Student: The target is Cas2, a CRISPR-associated endoribonuclease from Gammaproteobacteria. Its sequence: MNNHTPLLLCYDIRDPKRLQRVHNCVKKVGLALQYSVFYLEMSNADVTQLLNKLSTIIDASRDDIRTYAISRFEDITLLGASLLADGIQMFTHGEPILKKSS

The starting design, a 76-residue minibinder: SRVIRMRFEVKVGATLREQREALERGARRLSPEDARIAREHFPQILIVLRLYLRRAAEEEPPDTEYDFEVVITEPN

Folding the sequences together gives this model.
């Protein structure tokens, strides 16, 4: 049961340099839904390793990182422009692939 | 701002290696500068592609081929 499970990783980083370092680190392993909100599919061990790495970057007295367990990616509601962070959009047959029907 | 459009084709049943190869083929059609930028985003693109193809596999045979377009808007 150490399979990958879906979660959101969210952070509030008070310094622009630390913010960029955290963002650059997490985007290698997770999908940036917003600049400071990522979707991850990881084992508990991999989450712990990631959080340990991030703890060396943040200022624990000023910054915060949170994870939220979720059931699956498809349960996330995306309303409005369906842009990923960093200005990425994907389409198939002219339709955005991360779009929720209204 | 800069807008990059990359197109590629991939089968529903494509392996991770085949998915990466499809992205690389798409990037090779771009200018060298645009390709460099596109490759920086491959990890994000591959995650989205995996999520979509996992869903598509519930309804389509593995040899079904999808055309994708990635649009990258780079800030100034």

Where is the site?

Tutor: The binder's second helix lies across target Leu31, Tyr39, Ile88, Met90 and Ile97, with Glu41 alongside, while its second strand pairs with the target backbone from Gly87 to Phe91. All structures and binding effects here are computed, not measured. Each step mutates the baseline, the best design so far.

Student: How would you describe the impact of V70H with T73H on binding?

Tutor: Negative, the prediction says. Binder His73 keeps the backbone bond to target Gly87 and adds a hydrogen bond to Gln89, but binder position 70 leaves target Met90 for Ile88 and Gln89. Losing valine's nonpolar contact may outweigh the additions.

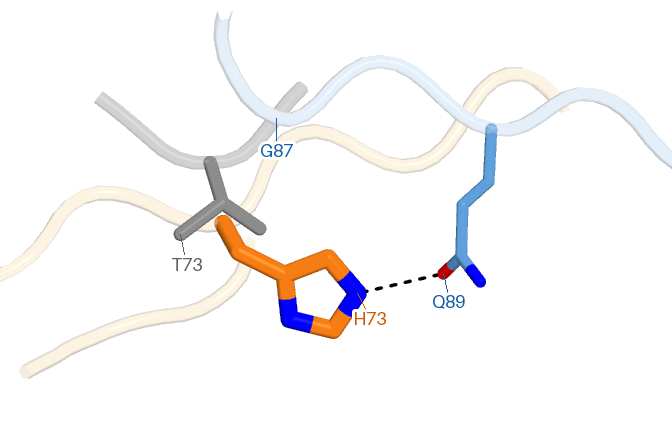
T73H beside target Gly87 and Gln89, with the old side chain gray, the new one orange and target residues blue. Each close-up shows one of several predicted models, with close polar atoms joined by dashes; a bond that most other predictions lack is treated as absent in the text.

Student: What is the net effect of H41M with R50K?

Tutor: No net effect is predicted, so the baseline stays. Binder Met41 rests against target Ile88 as histidine did, and binder Lys50 keeps the salt bridge to target Glu41. Either positive side chain seems adequate there.

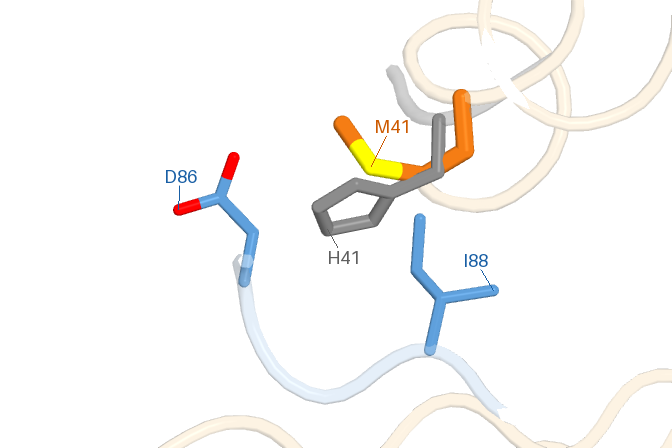
H41M beside target Asp86 and Ile88.

Student: Do Q44M and I45V leave the target bound more firmly?

Tutor: No, about as firmly in the model, and neither is kept. Binder Gln44 hydrogen-bonds to the backbone of target Lys27, Gly30 and Ala32; methionine instead lies along Lys28 to Gly30. Binder Val45 only grazes target Met90. New contacts, including a salt bridge from binder Glu40 to target Lys28, may offset the losses.

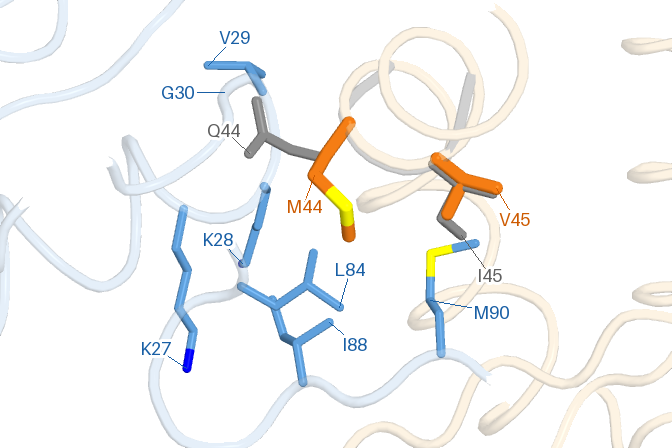
Q44M and I45V near target Lys28, Gly30, Ile88 and Met90, with the old binder laid onto the new pose.

Student: After R54E and F68E, how well does it bind?

Tutor: Less well, by prediction. Reversing the charge at binder position 54 removes its salt bridge to target Glu41. Binder Glu68 hydrogen-bonds to target Thr92 but loses phenylalanine's contact with Ile97. Either loss could be responsible.

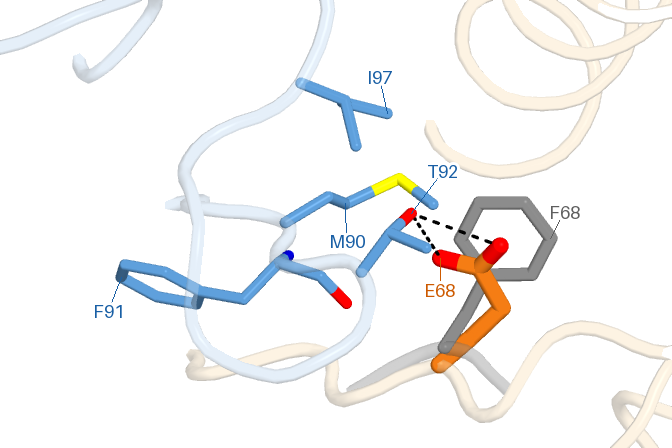
F68E beside target Met90, Phe91, Thr92 and Ile97.

Student: Is D67N better, worse or the same?

Tutor: About the same, as computed, so it isn't adopted. Binder residue 67 bonds to target Thr92 through its backbone, which aspartate and asparagine supply equally.

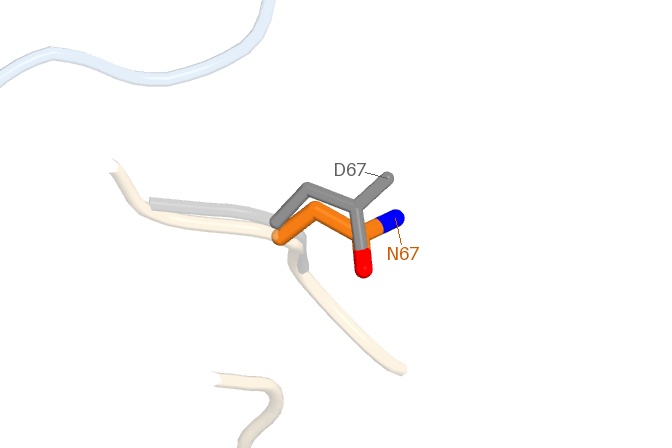
D67N, with no target residue close enough to draw.

Student: How does I45F with L51A stack up against the baseline?

Tutor: Far behind in predicted binding. No reliable pose emerges, so the new contacts are unknown. In the baseline, binder Ile45 touches target Met90, and binder Leu51 meets target Tyr39 and Phe73. Phenylalanine might crowd the first spot, or alanine leave the second empty.

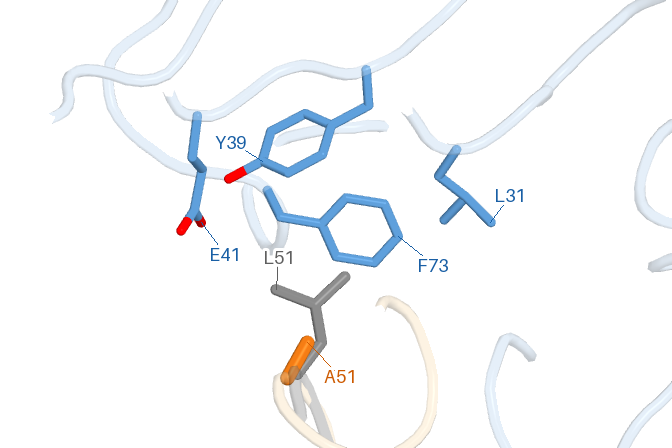
L51A laid onto the earlier pose, near target Leu31, Tyr39, Glu41 and Phe73.

Student: What impact do L49V and Y66D have?

Tutor: A positive one, by prediction, and this becomes the baseline. Binder Val49 brushes target Met90, where leucine had no lasting contact. Binder Asp66 skims target His93, where tyrosine skimmed both Thr92 and His93. Such faint contacts don't explain the gain.

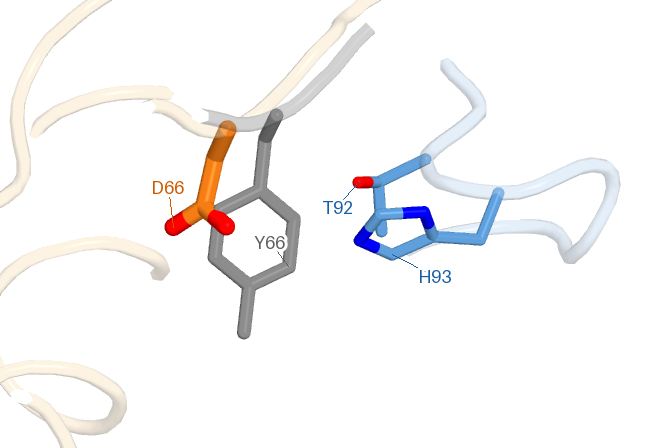
Y66D beside target Thr92 and His93.

Student: What is the net effect of I47T?

Tutor: A large loss in predicted binding. Binder Ile47 sits against target Gly30 and Leu31; threonine instead touches Ala32 and Leu83. It hydrogen-bonds to the target Ala32 backbone, while binder Gln44 loses its own bond there. A small polar group may disturb both the packing and its neighbor's bonding.

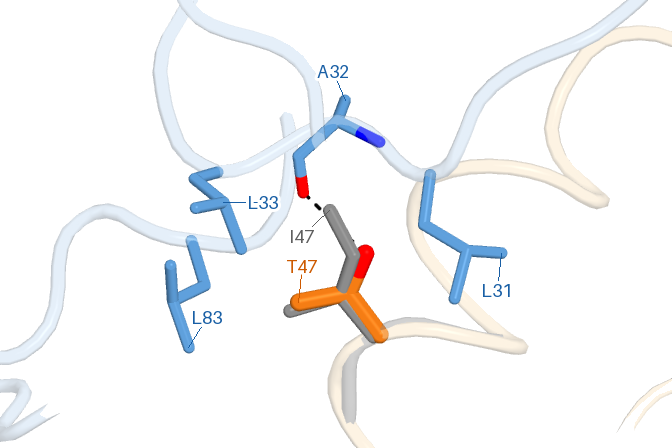
I47T near target Leu31, Ala32 and Leu83, with the old binder laid onto the new pose.

Student: Is the target held more firmly with Y52L and R54F?

Tutor: No, far less firmly, the model suggests. Binder Tyr52 lies against target Thr92 and Ile97, and binder Arg54 pairs with target Glu41. The variant can't be placed with confidence, so blaming the lost tyrosine ring or the lost charge is conjecture.

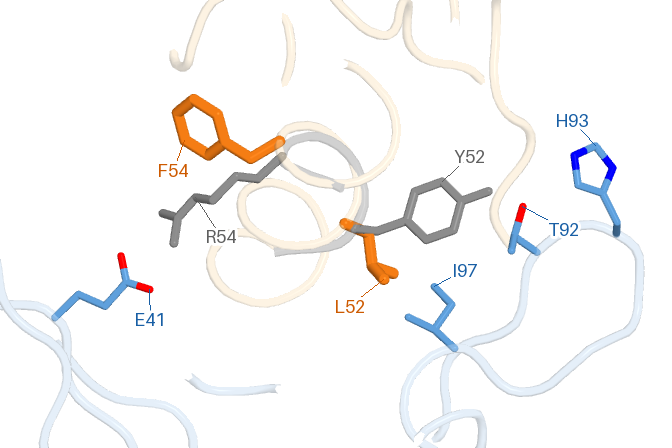
Y52L and R54F laid onto the earlier pose, near target Glu41, Thr92, His93 and Ile97.

Student: How well does it bind after P43Q and I45V?

Tutor: Much less well, as predicted. Yet binder residue 43 still touches target Lys28, and binder residue 45 still touches target Met90. The contacts offer no explanation, and neither mutation is tested alone.

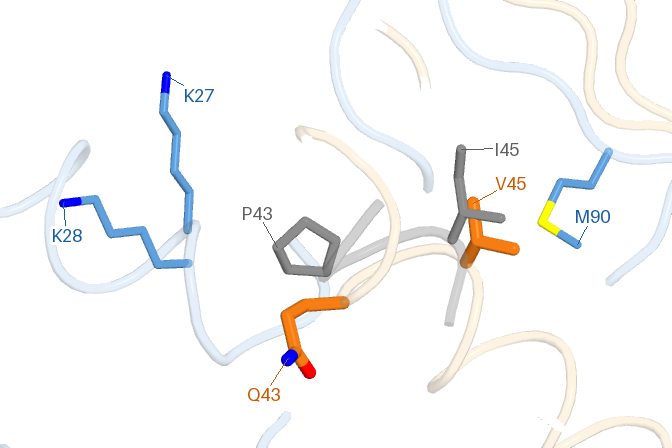
P43Q and I45V beside target Lys27, Lys28 and Met90.

Student: Is K11R with P43A better, worse or the same?

Tutor: Better in the prediction, so both join the baseline. Binder residue 11, on the first strand, has no stable target contact either way. Binder Ala43 keeps proline's contact with target Lys28, and binder Asp66 gains a hydrogen bond to target His93. Alanine generally suits a helix better than proline, which may help, but the credit can't be divided.

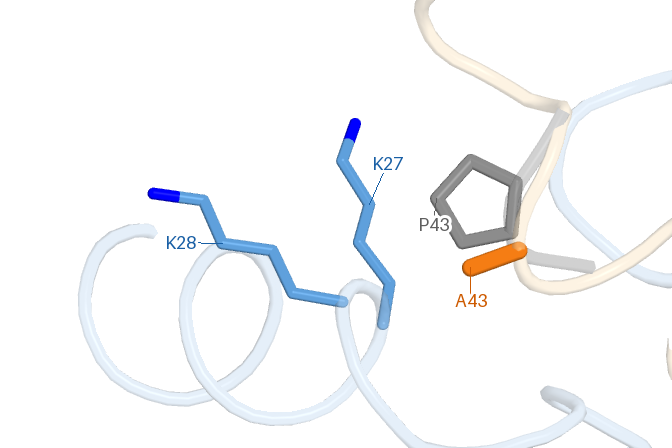
P43A beside target Lys27 and Lys28.

Student: How does R50Y with F68L compare with the baseline?

Tutor: Far behind it, as modelled. Binder Tyr50 trades the salt bridge to target Glu41 for hydrogen bonds and packing around Tyr39, while binder Leu68 keeps target Ile97 and adds Thr92. The pose shifts, and binder Gln44 loses target Leu31 and Ala32. The new contacts apparently fail to repay those lost.

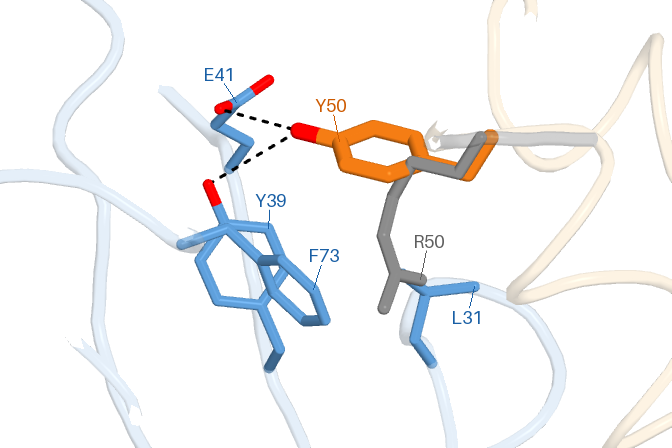
R50Y near target Leu31, Tyr39, Glu41 and Phe73, with the old binder laid onto the new pose.

Student: How would you describe the impact of V48L?

Tutor: Positive, by prediction, and it is carried forward. Binder Val48 points from the helix into target Leu31, Met90, Ile97 and Leu98. Leucine keeps those and also reaches Leu84, so its extra carbon probably fills this hydrophobic patch better. Target Met90 also exchanges contact with binder Ile45 for Val49 and Phe68.

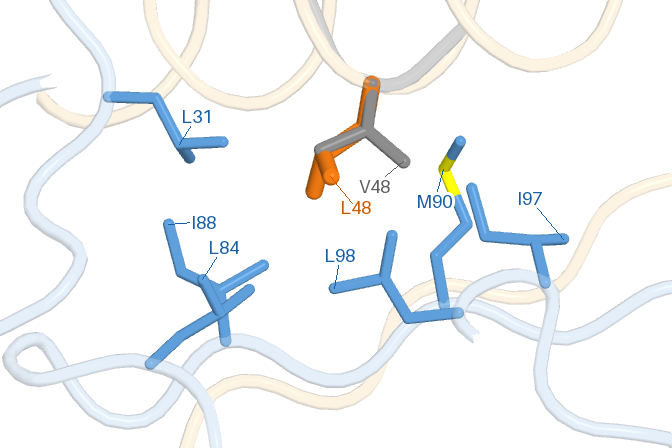
V48L among target Leu31, Leu84, Ile88, Met90, Ile97 and Leu98.

Student: What is the net effect of Q44M alone?

Tutor: A large computed loss. Binder Gln44 hydrogen-bonds to target Asp86 and the Ala32 backbone. Methionine's side chain can't replace those bonds, and it settles against target Ser82, Leu83 and Ile88. It was tolerated alongside I45V on the starting design, so its cost seems to depend on the surrounding sequence and on compensating contacts.

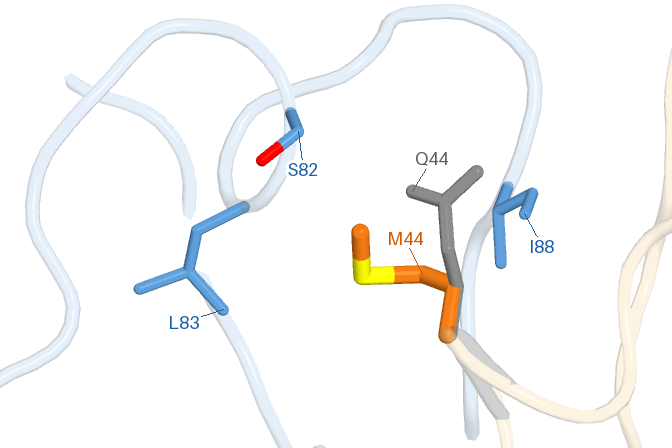
Q44M near target Ser82, Leu83 and Ile88, with the old binder laid onto the new pose.

Student: Does V70K leave the target bound more firmly?

Tutor: No, far less firmly in the prediction. Binder Val70 rests on target Met90, whereas lysine finds no steady partner and the binder adopts a different pose. A charge is probably unwelcome against this nonpolar surface.

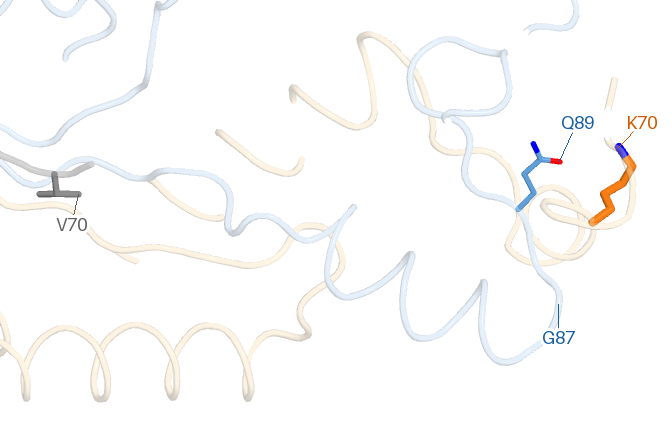
V70K near target Gly87 and Gln89, with the old binder laid onto the new pose.

Student: After E69D, how well does it bind?

Tutor: It is expected to bind about as well, and the baseline stands. Binder residue 69 pairs with target Phe91 backbone to backbone, a bond that survives shortening the side chain.

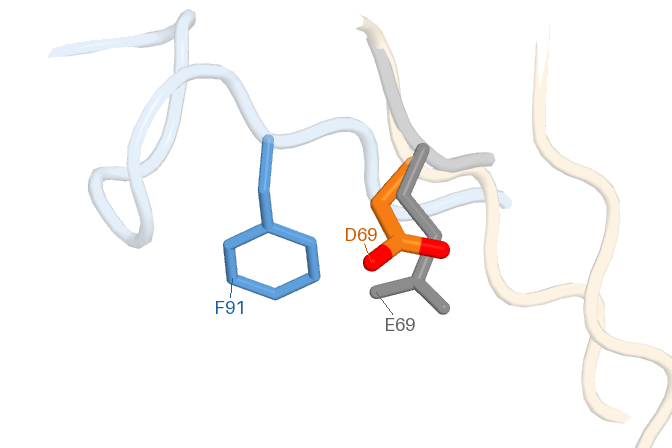
E69D beside target Phe91.

Student: Is V70I with V71T better, worse or the same?

Tutor: Worse, as computed. Binder Ile70 keeps target Met90 and adds Ile88. Binder Thr71 retains the backbone bond to target Gln89 but loses valine's packing against Phe91. A hydroxyl may suit that ring less than a methyl does, though the bulkier isoleucine could also contribute.

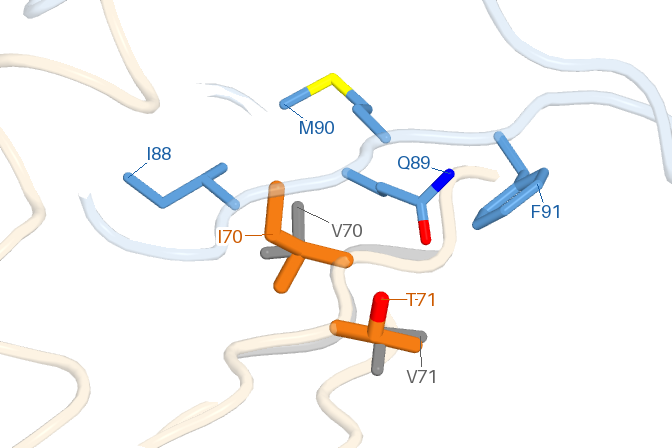
V70I and V71T beside target Ile88, Gln89, Met90 and Phe91.

Student: How does Q44D with T73Y stack up?

Tutor: Far behind in predicted binding. Binder Asp44 loses glutamine's bonds to target Ala32 and Asp86 and touches Leu83 as the pose shifts. Binder Tyr73 keeps the backbone bond to target Gly87. Aspartate may be too short, or repelled by target Asp86, but this step doesn't isolate it.

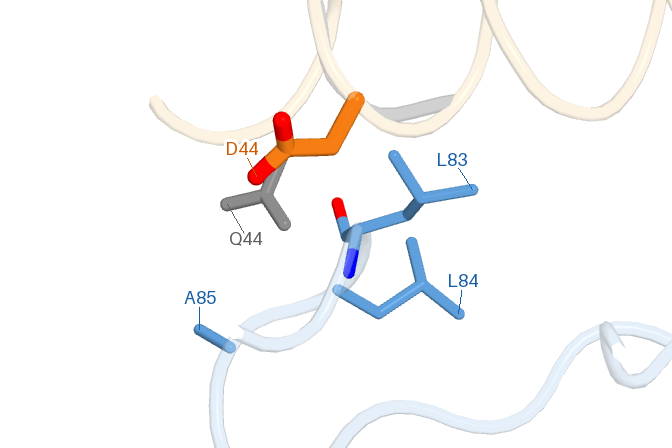
Q44D near target Leu83, Leu84 and Ala85, with the old binder laid onto the new pose.

Student: What impact do R54Y and T73S have?

Tutor: A strongly negative one, by prediction. Binder Tyr54 gives up the salt bridge to target Glu41 and leans on Glu74, while binder Ser73 keeps the backbone bond to target Gly87. The pose moves, and binder Gln44 loses target Leu31 and Ala32. The arginine may help hold the helix in position.

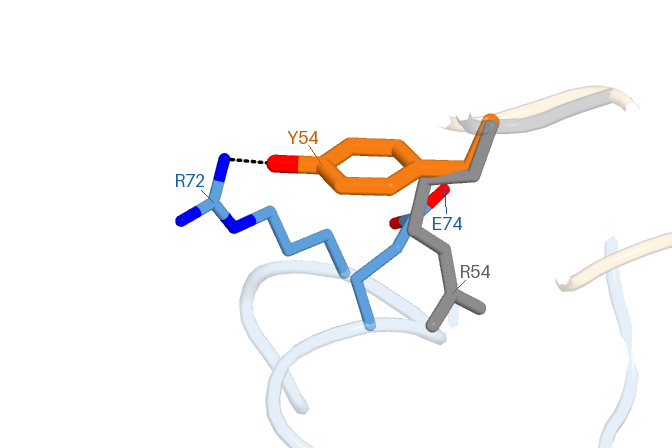
R54Y near target Arg72 and Glu74, with the old binder laid onto the new pose.

Student: Which design is best overall?

Tutor: The one carrying K11R, P43A, V48L, L49V and Y66D. It is predicted to bind far better than the start, with a confidently modelled interface. Its sequence: SRVIRMRFEVRVGATLREQREALERGARRLSPEDARIAREHFAQILILVRLYLRRAAEEEPPDTEDDFEVVITEPN

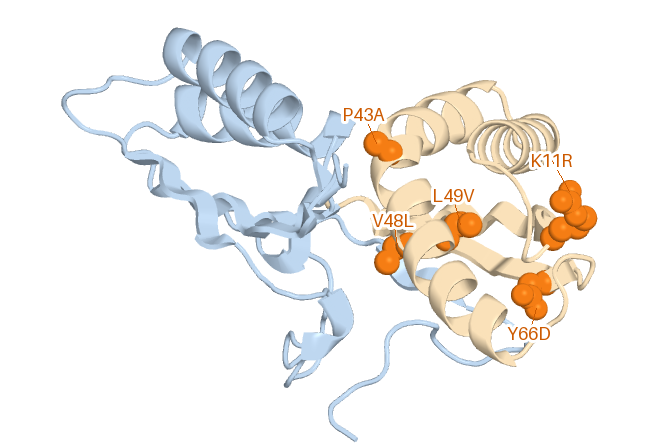
The final complex, with the target pale blue, the binder pale orange and side chains that differ from the start as orange spheres.

Student: So what does this target want from a binder?

Tutor: The predictions favor a hydrophobic helix face. Leucine at binder position 48 fills the target patch around Leu31, Leu84 and Met90, flanked by binder Ile47, Leu51 and Tyr52. Polar contacts border it: glutamine at 44 for target Ala32 and Asp86, and positive side chains at 50 and 54 for target Glu41. The evidence for positions 50, 51, 52 and 54 comes only from paired mutations, as does that for alanine at 43.

On the binder strand, they favor backbone pairing through 69, 71 and 73, with nonpolar Phe68, Val70 and Val71 covering target Met90 and Phe91. Conservative swaps at 67 and 69 make little difference. They argue against putting polar or charged groups at 47 or 70, replacing Gln44 in the final design, or giving up the salt bridges for aromatic packing.